# Editing an antibody Fv against an archaeal PIN domain nuclease

The starting design is an antibody Fv that sits on a mostly helical face of a PIN domain nuclease from unclassified Candidatus Bathyarchaeota. All structures and outcomes here are computed predictions, untested at the bench.

Target sequence: MKVIDSSALIKYVAKEENWETVETHIKEGCKTLELAIKETANALAKKTLKNEVTVELSKEIIAHLPKIVKIAPQTEQIPKALEIAAKHKITIYDALFIALAVNTSQQLLTSDEKQAGISEKYVTTILIL

Starting design: VH: EVQLVQSGAEVKKPGESLRISCKGSGYSFKNQFITWVRQMPGKGLEWMGRIGPANSKTNYSPSFQGHVTISADKSISTAYLQWSSLKASDTAMYYCARLRFFSASPLNYWGQGTLVTVSS VL: DIQMTQSPSSLSASVGDRVTITCRASQSINNYLNWYQQKPGKAPKLLIYAADSLQSGVPSRFSGSGSGTDFTLTISSLQPEDFATYYCQQTFYSPYYTFGQGTKVEIK

Predicted starting complex, target first:
């Protein structure tokens, strides 16, 4: 079981470069936060404005995500996320995923180099570019 | 709404070539996985192969590797299944179907089927 | 090479009966198991995806359960229009997708 952040989940959903590698990890078991679902929805909304996906398909994608990743409670991660965000001068949003990984003693899967650089100080981190 | 429309029924002799088609409509074809499924008379569903969205990468069931060719023309949202030399054992119904969002997704849209009859 | 084995191969039941069809995978497929209904002369129709998720427009008398290797499709109260052949399918080992051999349901 690994924690997957929004950047890696969006790479998978949008079929960005190396999305197949993210799929392999999802099949092995991943959990995330509701924040990743919201950020994925935002990415899909931007794609609808560019006519790359329909609203109907986007809604179906979003409804399907909880079937392939587990959704962990977000509020429980906030105290640790605040410590990480303050120490490393990153947003609470990015720090929440690191906090989840720390609090559950799990690896973090990310597609963001800056996120990986910070996360590696706390947990084993898998970076997929 | 998403639709998959297949080419019409075919009656062929052994040794003839054939290409059947599956045209998608109602959404962009480029980011879709298209699969082909065979159903022999009175038999079950058999997955034949898949063509992916990026690079038109193909993957075949071991049973069909080398026996058929799967291809696509993204500019007209069309996938193809092709035989260079038909056999009587190729008599079957052939369906195209679309994977919904991911390579591990269900086949949620199906074409109407193309009946291929190969007899001498 | 993953095998998907359905049980039974065929069954007869009366309208109103509870019908259960099982599907066994030779290896774990987590929840990557789909169920399809096919009526004579028609294309297959998706009923259940992700083992237990009901596809939009499918009657609530259909349900799925299971994970890992053992899966079940249940029809809580069989209706005359449920005469069909039912197939399970794994999508875990993409790009390889394997169907079960099918279960024919006949109405008495």
């Amino acid at each position: 079981m690994k924690v997957i952040d929004s950047s890696a989940l969006i790479k998978y959903v949008a079929k960005e470069e190396n999305w197949e590698t993210v799929e392999t990890h999802i099949k092995e078991g991943c959990k995330t936060l509701e924040l990743a679902i919201k950020e994925t929805a935002n990415a899909l909304a931007k794609k609808t404005l560019k006519n790359e996906v329909t609203v109907e398909l986007s809604k179906e994608i979003i409804a399907h995500l909880p079937k392939i990743v587990k959704i962990a409670p977000q509020t429980e991660q906030i105290p640790k996320a605040l410590e990480i965000a303050a120490k490393h001068k990153i947003t609470i949003y990015d720090a929440l995923f690191i906090a989840l990984a720390v609090n559950t003693s799990q690896q973090l899967l990310t597609s963001d180099e800056k996120q990986a650089g910070i996360s590696e100080k706390y947990v084993t981190t898998i970076l997929i570019l | 709404e998403v639709q998959l429309v297949q080419s019409g029924a075919e009656v062929k002799k052994p040794g003839e070539s054939l290409r059947i088609s599956c045209k998608g409509s109602g959404y962009s074809f480029k980011n879709q996985f298209i699969t082909w499924v065979r159903q022999m008379p009175g038999k079950g569903l058999e997955w034949m192969g898949r063509i992916g969205p990026a690079n038109s990468k193909t993957n075949y069931s071991p049973s069909f590797q080398g026996h058929v060719t799967i291809s696509a023309d993204k500019s007209i949202s069309t996938a193809y299944l092709q035989w260079s030399s038909l056999k009587a054992s190729d008599t079957a119904m052939y369906y195209c179907a679309r994977l919904r969002f991911f390579s591990a997704s269900p086949l949620n849209y199906w074409g109407q089927g193309t009946l291929v009859t190969v007899s001498s | 090479d993953i095998q998907m084995t359905q049980s039974p191969s065929s069954l007869s039941a009366s309208v109103g009966d509870r019908v259960t069809i099982t599907c066994r995978a030779s290896q774990s497929i987590n929840n990557y198991l789909n169920w399809y209904q096919q009526k004579p002369g028609k294309a297959p129709k998706l009923l259940i995806y992700a083992a237990d998720s009901l596809q939009s427009g499918v009657p609530s008398r259909f349900s799925g359960s299971g994970s890992g290797t053992d899966f079940t499709l249940t029809i809580s109260s069989l209706q005359p229009e449920d005469f069909a052949t039912y197939y399970c399918q794994q999508t875990f080992y993409s790009p390889y997708y394997t169907f079960g051999q099918g279960t024919k349901v006949e109405i008495k």

Binder residues carry H: (heavy) or L: (light), and target residues have no prefix. Numbering is sequential along each chain.

CDR-H3 occupies the middle of the site. H:F101 lies against L57, E60, I61 and H64, and H:F102 against Y12, V13, H64 and I68, while H:R100 forms a salt bridge with E60. On one side, H:F33 covers K15 and W19. On the other, the light chain hydrogen-bonds to K27 and K67.

## 1. L:F92Y

L:F92Y leaves predicted affinity about level, so the starting design remains the incumbent. In CDR-L3, L:F92 rests against K27 and hydrogen-bonds to it through its own backbone. Tyrosine could plausibly do both, but its placement here is uncertain.

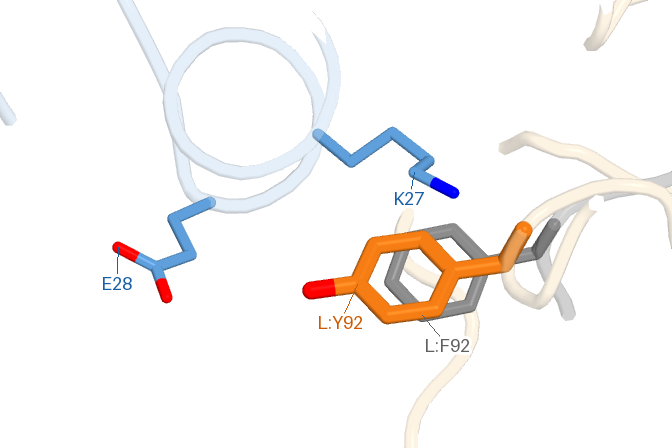
L:F92Y near K27 and E28, with the old side chain gray, the new one orange and target residues blue. Here and below, any dashes link polar atoms that lie close in one sampled model; the discussion ignores those that don't recur across predictions.

## 2. H:S105Y

H:S105Y comes out ahead in the prediction and becomes the incumbent. The CDR-H3 serine has no stable partner, whereas tyrosine hydrogen-bonds to Y12 and E23 and lies against E23 and K27. Its longer reach probably fills unused space. The pose also shifts: H:K57 pairs with E20, H:F102 meets I61, and H:F101 leaves L57 and E60, trading its hydrogen bond to K15 for packing.

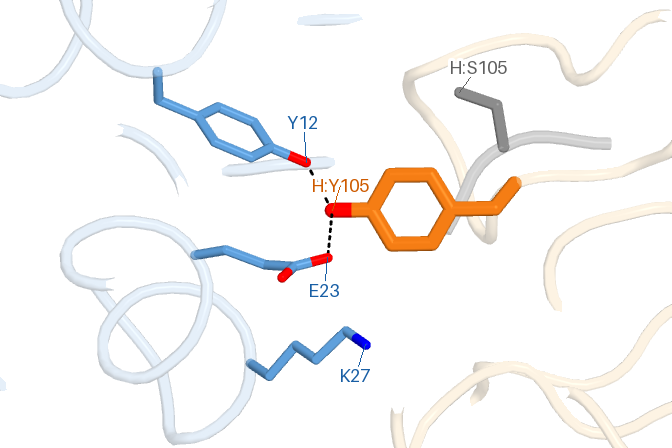
H:S105Y with Y12, E23 and K27.

## 3. H:S103K

With H:S103K, predicted affinity falls sharply, and the edit is dropped. The incumbent's CDR-H3 serine hydrogen-bonds to H64. Lysine cannot be placed reliably, but a long, charged side chain may fit this small polar site poorly.

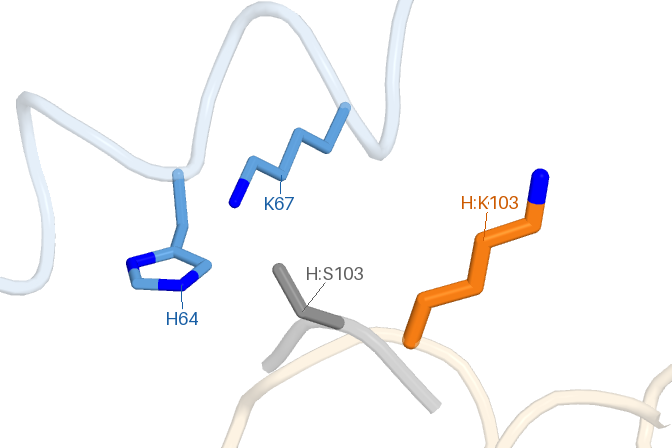
H:S103K near H64 and K67.

## 4. H:Y105R+L:S53W

H:Y105R+L:S53W is predicted to be severely damaging, and the incumbent stays. The edits remove the tyrosine that links Y12 and E23 and the CDR-L2 serine that hydrogen-bonds to K67. Either loss could matter, and the new pose is too uncertain to interpret.

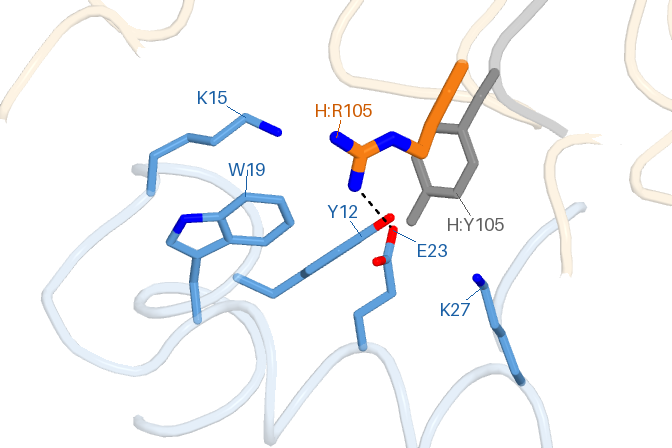
H:Y105R among Y12, K15, W19, E23 and K27.

## 5. H:G52D+L:Y32W

H:G52D+L:Y32W is computed to be favorable, and both edits carry forward. In CDR-H2, aspartate forms a salt bridge with K15 where glycine has no lasting contact. In CDR-L1, tryptophan keeps the tyrosine's contact with K27, reaches I26 and I68, and hydrogen-bonds to the K27 backbone. Elsewhere, contacts with E28 appear and H:Y105 loses its bond to Y12. This design alone cannot separate charge pairing from added packing.

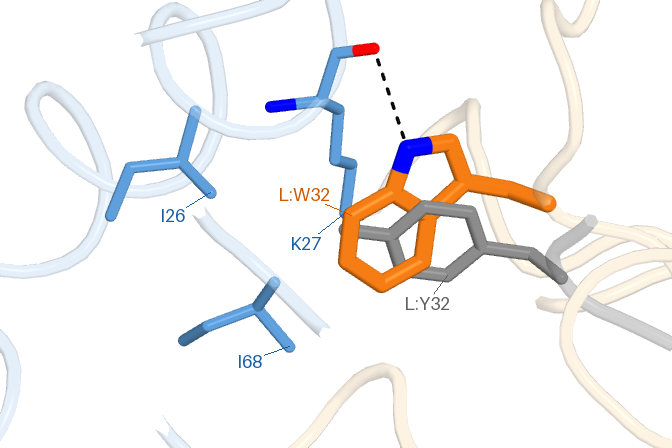
L:Y32W with I26, K27 and I68.

## 6. L:F92S+L:Y97N

L:F92S+L:Y97N comes out far behind in the prediction and is discarded. Serine gives up the phenylalanine's packing against K27 and E28, along with its backbone hydrogen bond. L:Y97 only grazes E23 and K27, and asparagine finds no steady partner. Removing both rings probably weakens CDR-L3's hold around K27, though each edit's share is unknown.

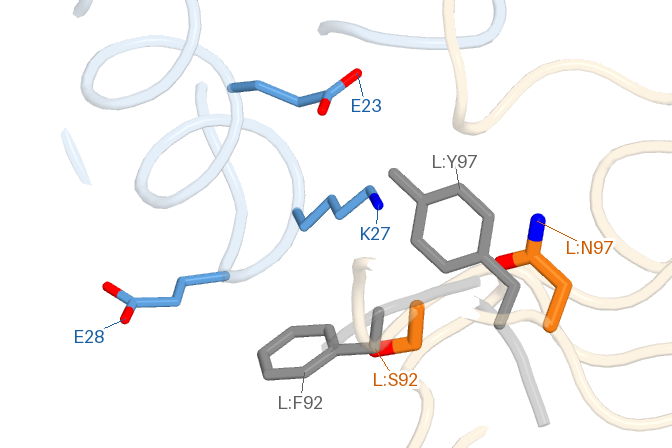
L:F92S+L:Y97N near E23, K27 and E28.

## 7. L:W32Y+L:F92Y

L:W32Y+L:F92Y is predicted to be tolerated, without displacing the incumbent. Both tyrosines lie against K27, and the backbone bond from L:92 survives. Contacts with I26, E28 and I68 disappear, suggesting that aromatic cover of K27 matters more than these outlying contacts.

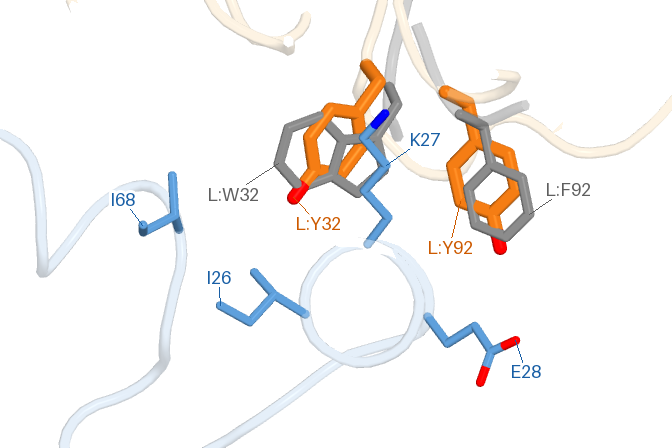
L:W32Y+L:F92Y with I26, K27, E28 and I68.

## 8. H:S103K

H:S103K, now made on design 5, is computed to be strongly unfavorable and is not kept. Here the serine sits against W19 and hydrogen-bonds to E23. Lysine might seem a natural partner for that glutamate, yet no reliable pose emerges. Losses in both backgrounds suggest a poor fit in size or charge.

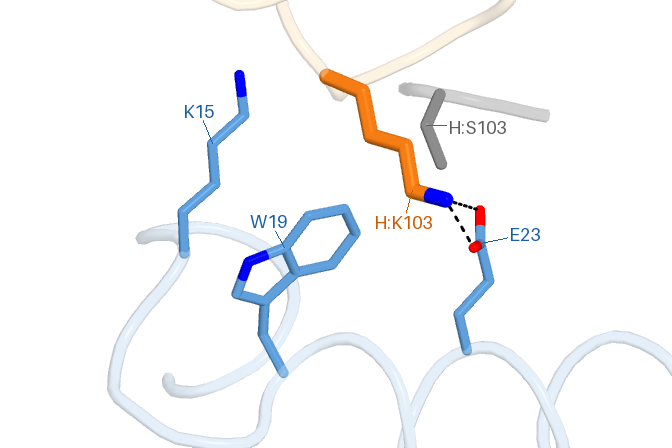
H:S103K near K15, W19 and E23.

## 9. L:Y93E

Predicted affinity hardly moves with L:Y93E, and the incumbent stands. Neither residue at this CDR-L3 position engages the target consistently, which may explain why such different chemistry is accepted. A new hydrogen bond from L:S94 to E23 brings no evident benefit.

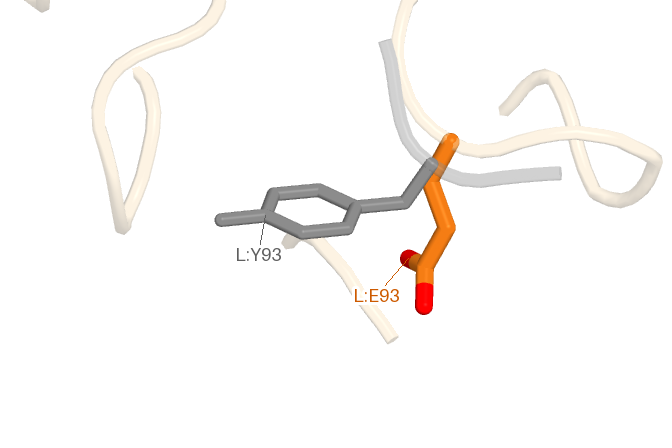
L:Y93E, with no target residue close enough to draw.

## 10. L:W32E

L:W32E makes predicted affinity fall steeply and is dropped. The edit removes the ring covering I26, K27 and I68. Glutamate could in principle pair with K27, but offers little nonpolar surface for the lysine's hydrocarbon stem. Without a dependable pose, that explanation is tentative.

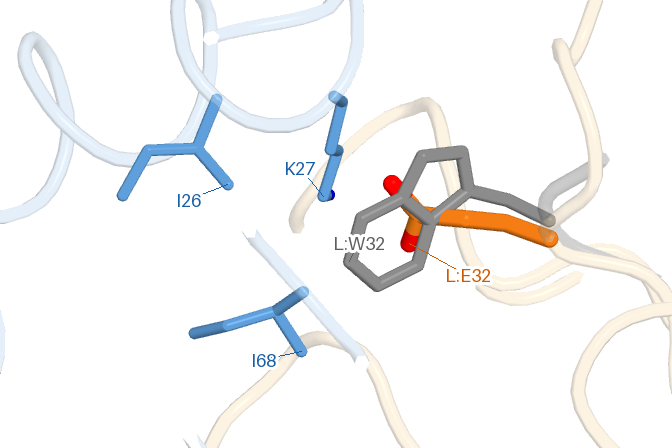
L:W32E laid onto the earlier design's pose, beside I26, K27 and I68.

## 11. L:W32Y

L:W32Y alone comes out about even in the prediction, so tryptophan stays. Tyrosine still rests on K27 but loses I26, I68 and the bond to the K27 backbone. Since this reverses half of design 5 at no clear cost, H:G52D probably supplies most of that gain.

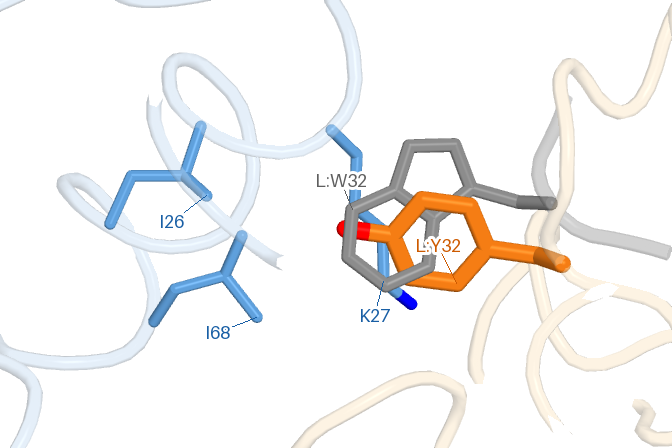
L:W32Y with I26, K27 and I68.

## 12. H:N31D+H:Q32R

Predicted affinity rises with H:N31D+H:Q32R, which becomes the incumbent. In CDR-H1, aspartate lies against L57 just as asparagine does. Glutamine merely brushes L57, while the longer, positive arginine forms a salt bridge with E60. That bridge is a plausible contributor, but neither edit is tested alone.

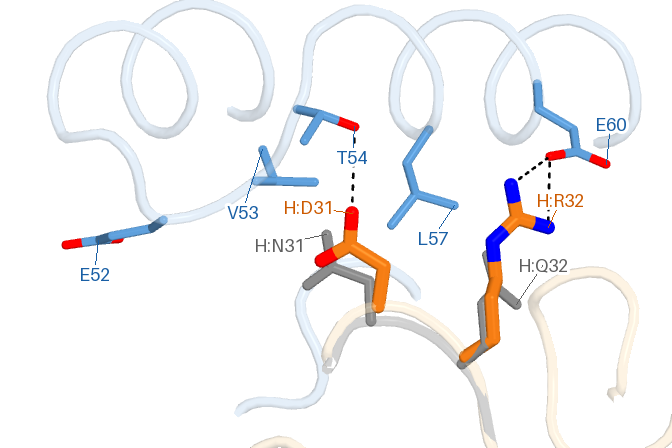
H:N31D+H:Q32R near E52, V53, T54, L57 and E60.

## 13. H:D31G+L:N30S

H:D31G+L:N30S is computed to be unfavorable, leaving the incumbent in place. Glycine loses most of the contact with L57, and serine in CDR-L1 lacks the asparagine's hydrogen bond to the K27 backbone. H:F102 also slips off I61. The shorter residues appear to loosen both edges of the interface.

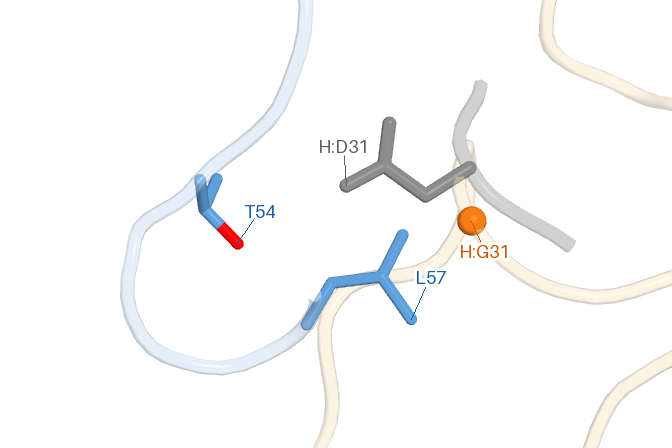
H:D31G beside T54 and L57.

## 14. H:F102L

H:F102L is predicted to be advantageous and carries forward. In the incumbent, phenylalanine touches Y12, V13 and I61. Leucine keeps these and adds H64 and I68. Although smaller, its branched side chain probably settles into this largely hydrophobic patch better than a flat ring.

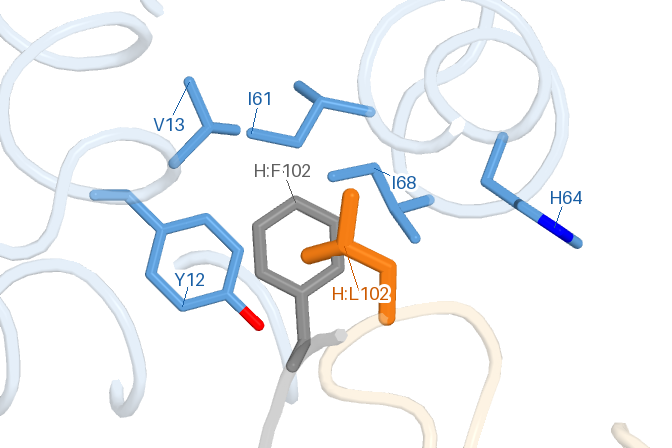
H:F102L with Y12, V13, I61, H64 and I68, the old binder laid onto the new pose.

## 15. H:D52E+L:F92Q

H:D52E+L:F92Q falls behind in the prediction and is set aside. Glutamate still touches K15 but loses the salt bridge, so length seems to matter as well as charge. Glutamine retains the K27 contacts and adds a hydrogen bond to its backbone, but lacks a ring. Either edit could be responsible.

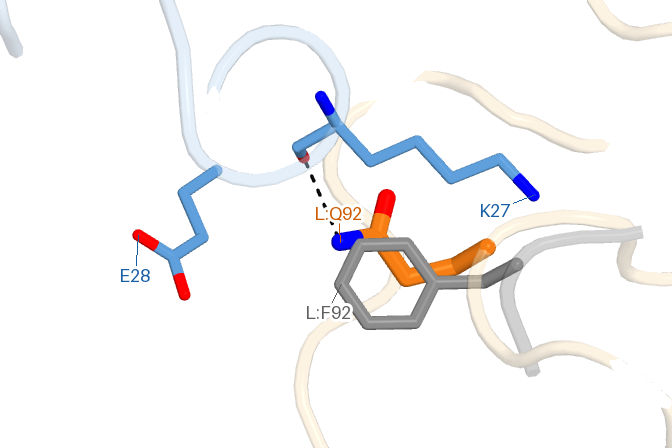
L:F92Q near K27 and E28.

## 16. H:F101L+L:S94V

For H:F101L+L:S94V, predicted affinity falls a long way, and neither edit is kept. The incumbent's H:F101 nestles among Y12, V13, K15 and W19, whereas leucine lies toward E60, I61 and H64. At L:94, both serine and valine only skim the target. Vacating the patch around W19 may explain the loss, although the valine's effect is not isolated.

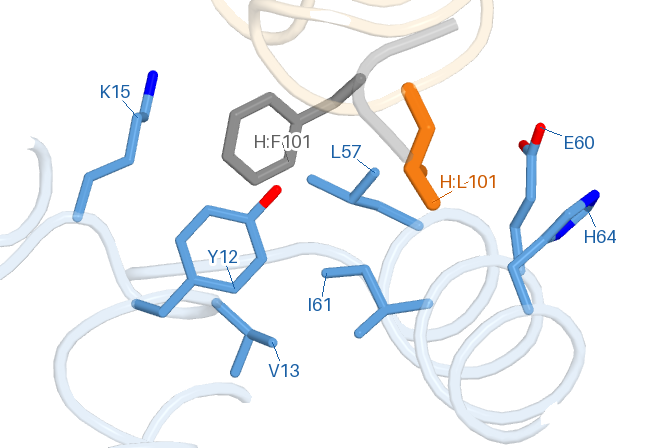
H:F101L among Y12, V13, K15, L57, E60, I61 and H64.

## 17. L:S94L+L:Y97W

L:S94L+L:Y97W is predicted to be damaging, and the incumbent holds. Both original residues lightly touch E23 and K27. Leucine makes no stable contact, and tryptophan only grazes K27. These small differences do not explain the loss.

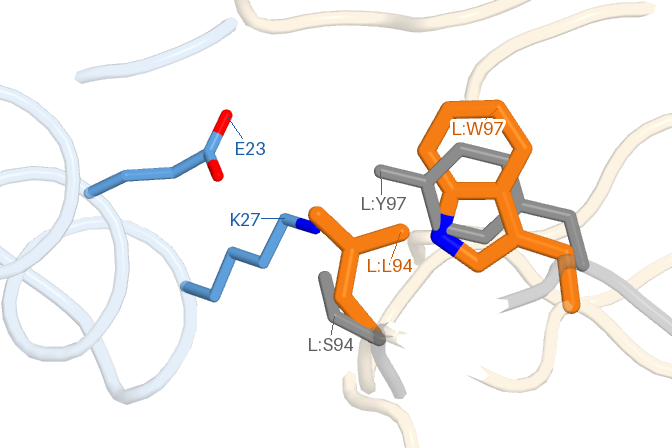
L:S94L+L:Y97W near E23 and K27.

## The final design and what the target wants

Design 14 is the best overall and comes out far ahead of the start in the prediction. It carries H:N31D+H:Q32R+H:G52D+H:F102L+H:S105Y+L:Y32W, and its interface is modelled with moderate confidence.

Final design: VH: EVQLVQSGAEVKKPGESLRISCKGSGYSFKDRFITWVRQMPGKGLEWMGRIDPANSKTNYSPSFQGHVTISADKSISTAYLQWSSLKASDTAMYYCARLRFLSAYPLNYWGQGTLVTVSS VL: DIQMTQSPSSLSASVGDRVTITCRASQSINNWLNWYQQKPGKAPKLLIYAADSLQSGVPSRFSGSGSGTDFTLTISSLQPEDFATYYCQQTFYSPYYTFGQGTKVEIK

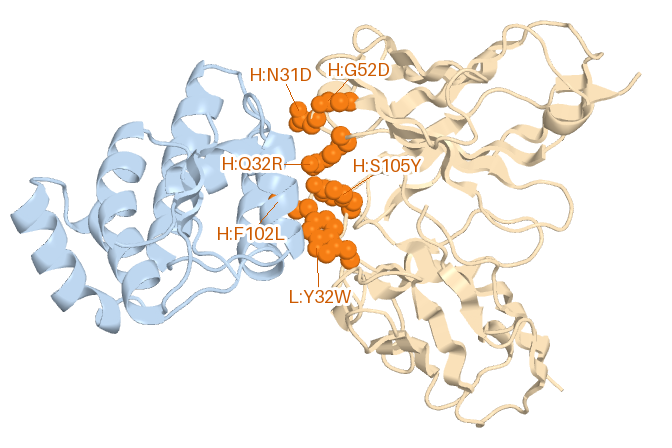
The final complex, with the target pale blue, the binder pale orange and side chains that differ from the start as orange spheres.

The predictions favor a closely fitted CDR-H3 core: phenylalanine at H:101 against Y12, V13, K15 and W19, leucine at H:102 reaching I61, H64 and I68, a small polar serine at H:103, and tyrosine at H:105 bonding to Y12 and E23.

Around that core, they favor complementary charges, with aspartate at H:52 facing K15 and arginine at H:32 facing E60, the latter tested only alongside H:D31. On the light chain, they favor aromatic residues at L:32 and L:92 over K27, with tyrosine acceptable at both.

Lysine at H:103 and glutamate at L:32 are best avoided, despite opposite charges nearby. Paired edits also argue, less directly, against removing the rings at H:101, H:105 or L:92, lengthening H:52, shortening H:31 and L:30, or enlarging L:94 and L:97.